# Designing a minibinder for a YqcC family protein

The target is a YqcC family protein from Paraglaciecola, possibly one domain of it. Its site combines two helical stretches with neighboring loops.

Target sequence: MPRSYSEVEIQLEKLTENLQNTGLWSDKQPSQEAMASVVPFAVDTMPLENWLQFIFIPNMRELIKNKLPLPSKLKILPIAELSFVHVANKQFLLTNIRNIDELFDGELDE

Starting minibinder, 82 residues: NAIYKFLGLPDSGEEAIIALLIVIIKLGLENDLSPEEVKEIFQDFLESDTAKEIKRDYGFKDEKREEEIFKEHVELYRKLKQ

In silico complex, binder last:
């Protein structure tokens, strides 16, 4: 059993805390047009931390809440390393993102 | 895949690379480098020792060199059978 909903939820909570601790957590949601981006990570319309806060975390929690399938693969760390190049105190955040990616490294079992 | 789109994730290696390229272009502009200058930096990097080491580590083989070695072994075998 490679990953469980509870393991993913624990890491999403840590991600929320790490975004807050690095000063990347925002009080203002991106515009409706920005939120409708079809480009991966919404990199054309918002900074990566906004995608994490307003799209990735809530939508992962929705999948978990409704017991829907999670993605079979996940790889956020490369774009996070580039996007957060100027972020102070980012090591806990980047370690957390690596740990999230690693939850999805195996094939899903039934 | 609907789940990938629902999460805003890339659905292929090419899409993931394009997202990274978008960030790289923005970083270049923040540092007063045009996309054309960023392209030149990448092209110069491909000739670096680091890029060559990455190619070797991922198992890139010189197919032309392997063909030459194979031909030498075939020729040696023919000589031994004379």
């Amino acid at each position: 059993m490679p990953r469980s909903y509870s393991e993913v939820e624990i890491q999403l909570e840590k991600l929320t805390e790490n975004l807050q601790n690095t000063g990347l957590w925002s009080d203002k949601q991106p515009s409706q047009e920005a939120m409708a981006s079809v480009v991966p990570f919404a990199v054309d319309t918002m900074p990566l931390e906004n995608w994490l806060q307003f799209i990735f975390i809530p939508n992962m929690r929705e999948l978990i809440k409704n017991k829907l399938p999670l993605p079979s693969k996940l790889k956020i760390l490369p774009i996070a390393e580039l996007s957060f190049v100027h972020v102070a105190n980012k090591q806990f955040l980047l370690t957390n993102i690596r740990n999230i990616d690693e939850l999805f490294d195996g094939e899903l079992d039934e | 895949n609907a789940i990938y789109k629902f999460l805003g994730l890339p659905d292929s290696g090419e899409e993931a690379i394009i997202a990274l390229l978008i960030v790289i272009i923005k970083l270049g502009l923040e540092n007063d480098l045009s996309p054309e200058e960023v392209k030149e930096i990448f092209q110069d990097f491909l000739e670096s020792d680091t890029a060559k080491e990455i190619k070797r580590d991922y198992g890139f083989k010189d197919e032309k060199r392997e063909e030459e070695i194979f031909k030498e072994h075939v020729e040696l075998y023919r000589k031994l059978k004379q």

All structures and outcomes here are model predictions, and experiments might show different effects. Each variant mutates the best binder so far, called the parent sequence, and is compared with it.

## The first two helices and their connecting loop

Q: What does F6Q/P10L do?

A: It is expected to hurt badly. In the parent sequence, F6 of helix 1 lies against target N59, E62 and L63, while loop residue P10 meets target P40 and F41. The variant cannot be placed reliably. Losing a nonpolar ring and loosening the loop could both contribute.

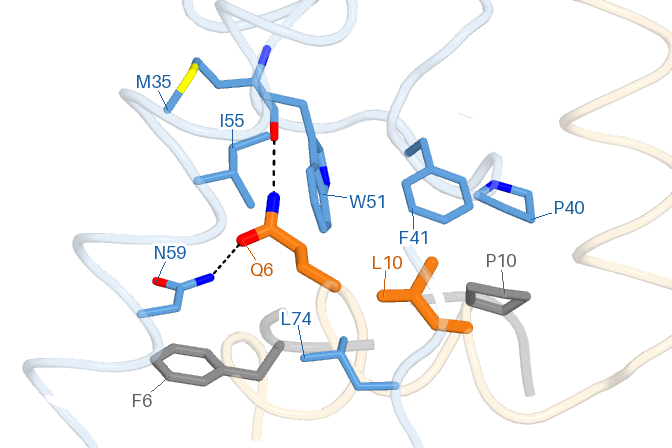
F6Q/P10L near target P40, F41 and N59, with old side chains gray, new ones orange and target residues blue. Each close-up shows one of several predicted models, with close polar atoms joined by dashes; some don't hold up in repeat predictions, and the text doesn't count them.

Q: How does I3M/F6H fare?

A: It comes out behind in the prediction. Methionine at position 3 of helix 1 trades target P69 and P71 for L63, and the more polar histidine only grazes target I55 and N59. Binder Y4 also loses its hydrogen bonds to target S72 and K73, suggesting that the helix sits differently.

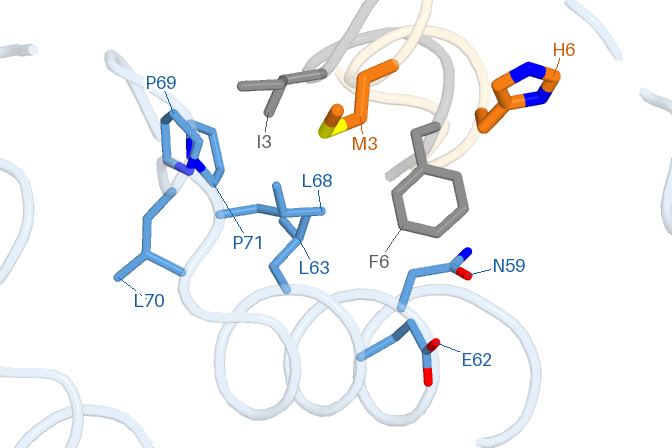
I3M/F6H beside target N59, L63, P69 and P71.

Q: What about Y4M/L9Q?

A: The modelled interaction gets much weaker. Methionine gives up the tyrosine's contact with target P71 and its hydrogen bonds, touching only target K73. In the loop, glutamine still reaches target W51 and L74 but swaps P71 for F41. A polar amide probably suits these greasy neighbors poorly.

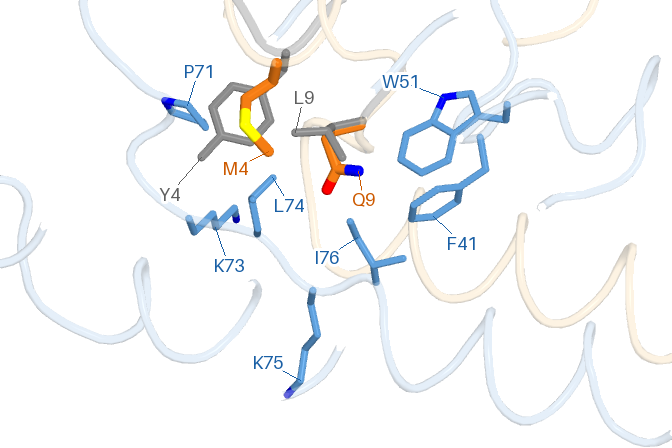
Y4M/L9Q among target F41, W51, P71, K73 and L74.

Q: What happens with A19W/L27Y in helix 2?

A: The pair is computed to be unfavorable. Alanine rests on target F41, whereas tryptophan lies against target V39 and P40; position 27 remains marginal near target V85. Binder I22 loses target V43, so the added bulk may displace the helix.

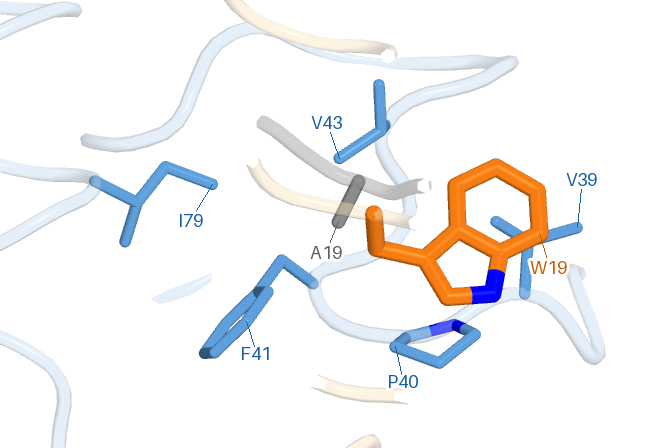
A19W with target V39, P40, F41 and V43.

Q: And Y4W/L7K, both in helix 1?

A: This variant is far inferior by the score. L7 nestles among target N59, M60, L63 and P71, its backbone hydrogen-bonded to target W51. Lysine abandons these for target I55 and the M35 backbone, plausibly because burying a charge is costly. Tryptophan keeps target P71 but loses the tyrosine's hydrogen bonds.

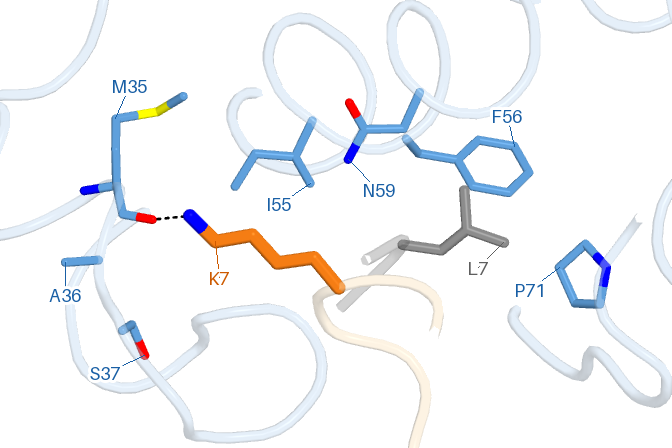
L7K near target M35, I55, N59 and P71.

Q: What is the effect of L7I/L20R?

A: It is expected to hurt. Isoleucine preserves most of L7's contacts, exchanging target N59 for F56. In helix 2, arginine only brushes target P78, I79 and L82, which leucine covers. That lost packing is a plausible cause, though isoleucine's different branching may also matter.

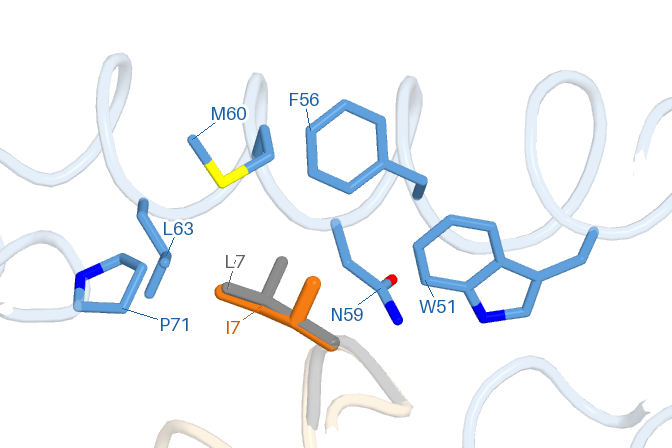
L7I among target W51, F56, M60, L63 and P71.

Q: How does F6L/L9A compare?

A: It falls far behind in the prediction, with no dependable binding arrangement. Both side chains shrink, and alanine is probably too short to span target W51, P71 and L74 as L9 does. This pair alone cannot apportion the loss.

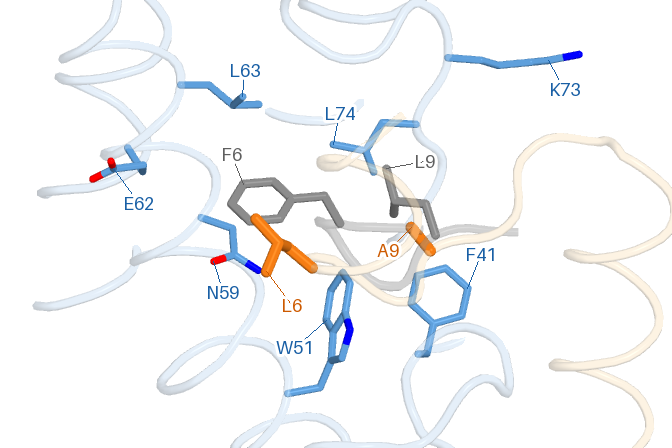
F6L/L9A near target W51, N59, L63 and L74.

## The interface margins and the first loop

Q: What does R56K/H73M do?

A: It is computed to be favorable and becomes the parent sequence. Neither position, in helices 4 and 5, touches the target consistently before or after. Elsewhere, binder T50 and I54 gain target P78, and binder Y4 adds a hydrogen bond to the target S72 backbone. The effect may be indirect, through the binder's own fold.

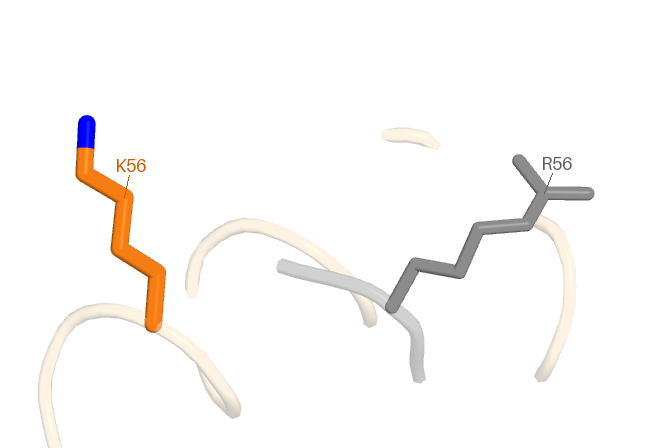
R56K, with the old binder laid onto the new pose and no target residue close enough to draw.

Q: What about A2D/G59N, both in binder loops?

A: The modelled interaction gets stronger, and both mutations are carried forward. Neither position holds a lasting target contact in either design, so contacts do not explain the gain. Aspartate just before a helix can stabilize its first turn, which is one possibility.

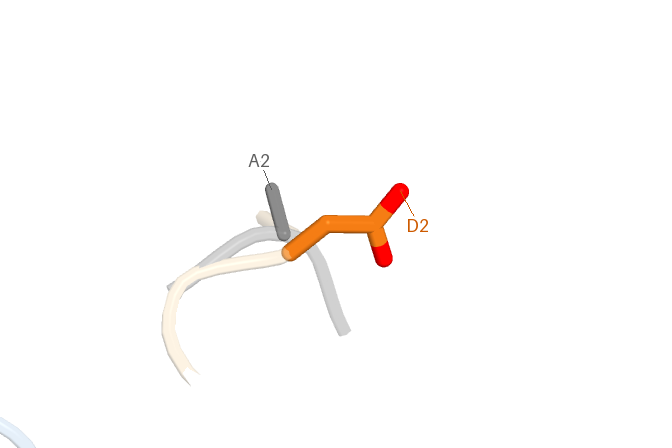
A2D, with no target residue near enough to show.

Q: How does L7F/G8N fare?

A: It is inferior by the score. Phenylalanine keeps L7's partners and adds target F56. Asparagine retains glycine's backbone hydrogen bond with target F41 and adds bonds to the target S37 and V39 backbones. Yet binder I3 loses target P69 and binder Y4 loses target P71, so the extra bulk may push helix 1 out of position.

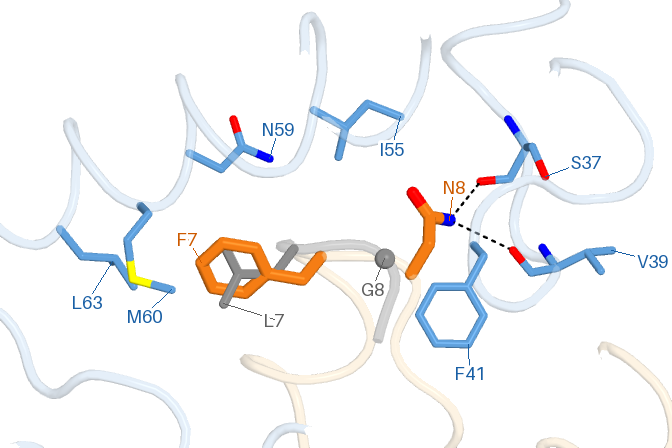
L7F/G8N beside target S37, V39, F41, M60 and L63.

Q: What follows from P10E/D57E?

A: The pair is computed to be strongly unfavorable, and no reliable pose emerges. Glutamate replaces the rigid proline against target P40 and F41. It also lengthens position 57 of helix 4, where aspartate forms a salt bridge with target K75 and a backbone hydrogen bond to target K73. Both proline replacements accompany a lost pose, hinting that its ring shapes the loop.

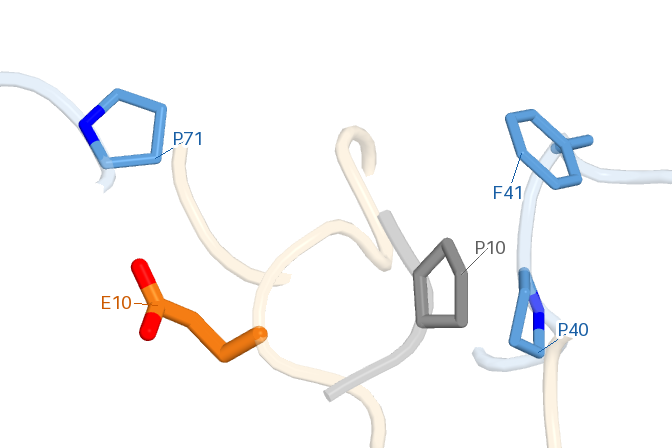
P10E near target P40, F41 and P71, with the variant laid onto the earlier design's pose.

## Helix 1 and the face of helix 2

Q: What does Y4L/F6S do?

A: The modelled interaction weakens. Leucine touches only target K73, losing the tyrosine's hydrogen bonds and target P71. Serine keeps the backbone bond to target N59 but none of the phenylalanine's packing. Removing both rings probably leaves too little surface against the target.

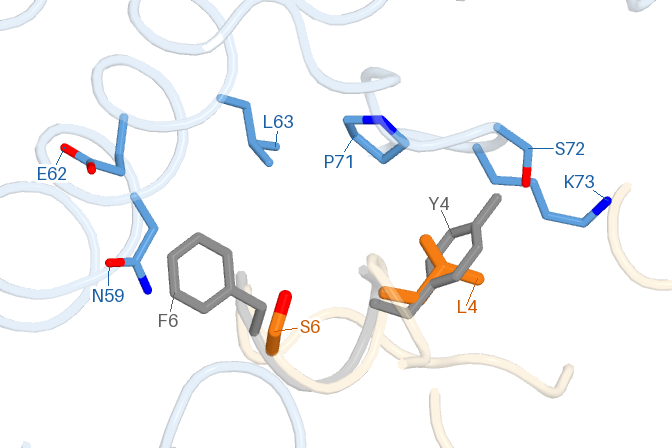
Y4L/F6S with target N59, L63, P71, S72 and K73.

Q: And F6Y/G8K?

A: It comes out behind in the prediction. Tyrosine makes only glancing contact with target I55 and N59. Lysine keeps the backbone bond with target F41 and reaches target M35, S37, A42 and I55, but binder I3 loses target P69 and P71. As with G8N, new contacts at position 8 coincide with losses along helix 1.

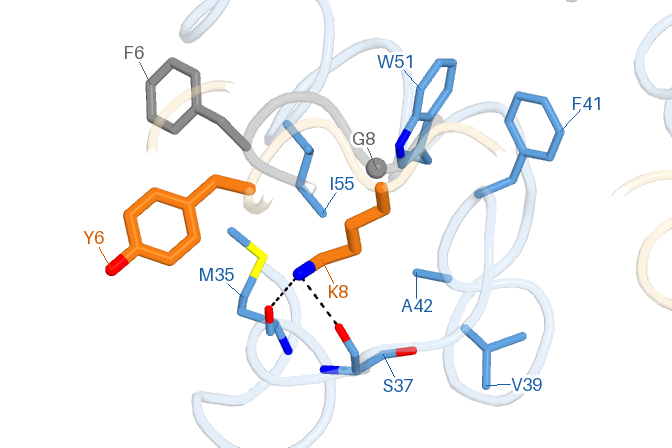
F6Y/G8K near target M35, S37, F41, A42 and I55.

Q: What happens with Y4W/E15R?

A: It is about level by the score, so the parent sequence stays. Tryptophan lies against target P71 and K73 without the tyrosine's hydrogen bonds. In helix 2, arginine keeps glutamate's contact with target P40 and bonds to the target V38 backbone. A large ring may suffice at position 4, unless arginine is offsetting a loss.

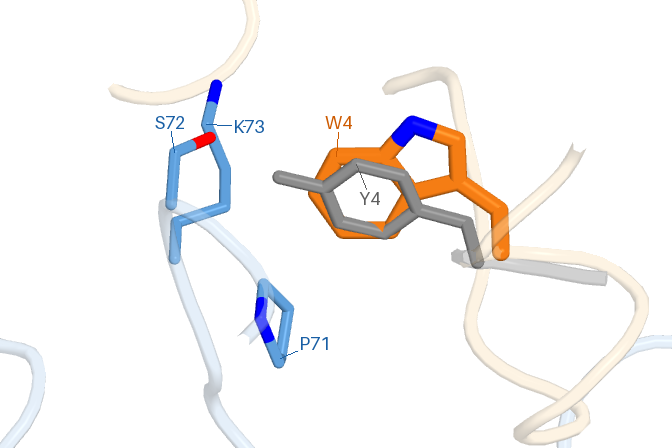
Y4W beside target P71, S72 and K73.

Q: How does E15D/L20E compare?

A: The modelled interaction is essentially unchanged, and neither mutation is kept. The shorter aspartate scarcely reaches target P40. Glutamate at position 20 loses target L82 but still lies against target P78 and I79, bonding to the latter's backbone. This position apparently tolerates a charge when the side chain stays engaged.

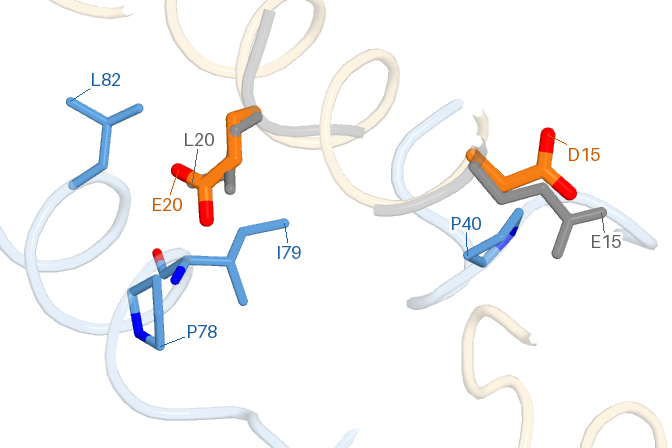
E15D/L20E with target P40, P78, I79 and L82.

Q: What about F6L/L20Y?

A: It is computed to be roughly neutral and is not adopted. Leucine at position 6 loses target E62 but keeps target N59 and L63. Tyrosine covers target P78 and I79 and bonds to the I79 backbone, while losing target L82. Since F6L is tolerated here, L9A becomes the likelier culprit in F6L/L9A.

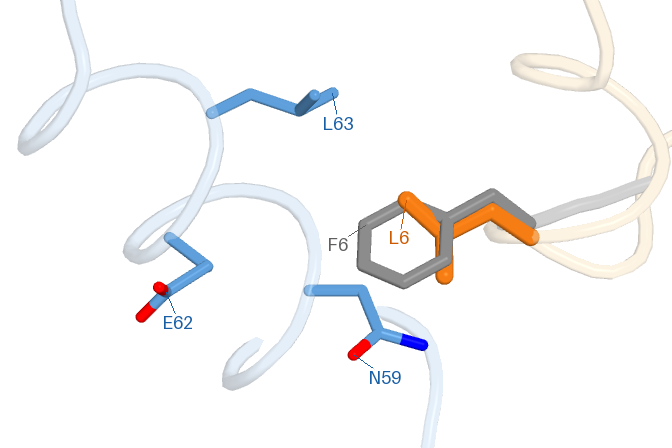
F6L next to target N59, E62 and L63.

Q: What is the effect of I3L/L27W?

A: These mutations are expected to hurt. Leucine keeps target P71 but exchanges P69 for L63. Tryptophan gives up L27's contact with target V85 and only skims target H86. Like tyrosine there, a large ring seems to find no useful seat.

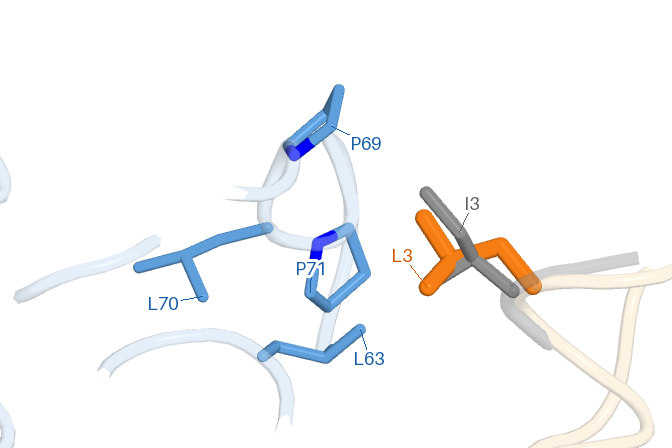
I3L among target L63, P69, L70 and P71.

Q: How does L9N/L27S fare?

A: It is far inferior by the score, and the binder has no trustworthy placement. Small polar residues replace the leucines facing target W51, P71 and L74 in one case and target V85 in the other. Every variant replacing L9 fares very poorly, which points to that leucine as an anchor, though none changes it alone.

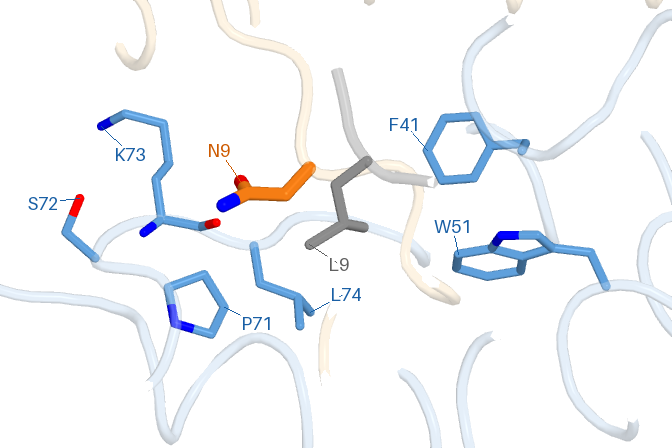
L9N near target W51, P71 and L74, with the variant laid onto the earlier design's pose.

Q: What does A16F/L20Y do?

A: It comes out ahead in the prediction and becomes the parent sequence. Alanine at position 16 of helix 2 has no regular target contact, whereas phenylalanine reaches target F41, K75, P78 and I79, apparently filling an unused hollow. Tyrosine keeps all of L20's partners: target P78, I79 and L82. The new packing suggests A16F contributes more, but no variant isolates it.

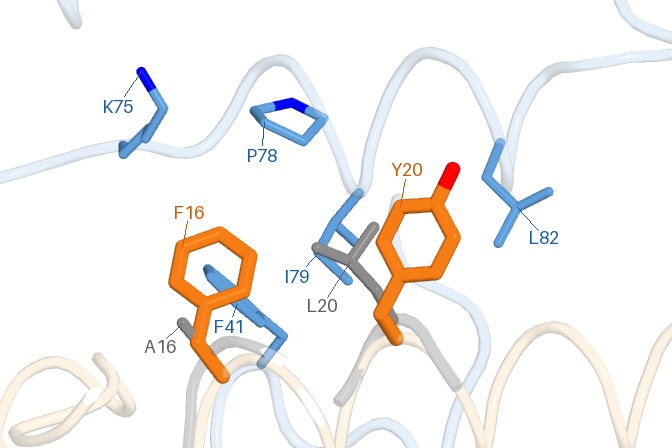
A16F/L20Y against target F41, K75, P78, I79 and L82.

## The whole interface

The best design carries A2D/A16F/L20Y/R56K/G59N/H73M and comes out far ahead of the start, with a confidently predicted interface.

Its sequence: NDIYKFLGLPDSGEEFIIAYLIVIIKLGLENDLSPEEVKEIFQDFLESDTAKEIKKDYNFKDEKREEEIFKEMVELYRKLKQ

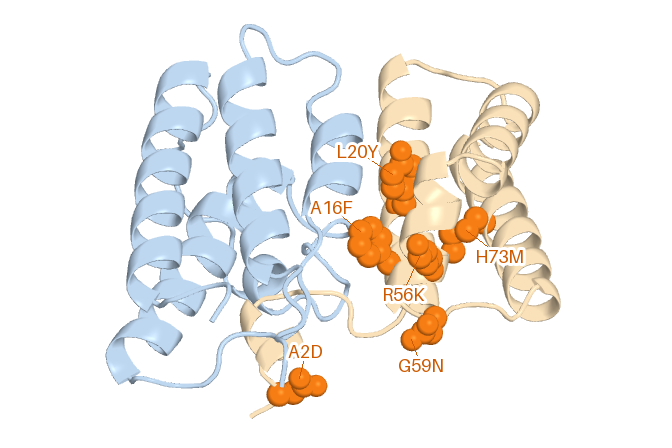
The final complex, with the target pale blue, the binder pale orange and side chains that differ from the start as orange spheres.

Because mutations come in pairs, preferences at single positions are inferences. The predictions favor a nonpolar core, with binder L7 against target M60, L63 and P71, and binder L9 against target W51, P71 and L74. Around it they favor I3, a large aromatic at position 4, phenylalanine or leucine at 6, and G8 and P10 facing the target's P40 and F41 loop.

On helix 2, they favor F16 and Y20 over target P78 and I79, with a small residue at 19 and leucine at 27. Binder D57 supplies a salt bridge to target K75, and positions 15 and 20 tolerate some variety.

The predictions argue against a charge at 7, polar or small residues at 9, polar side chains at 6, replacing G8 or P10, and bulky rings at 19 or 27. They favor added bulk where it fills free space while leaving the contacts of helix 1 intact.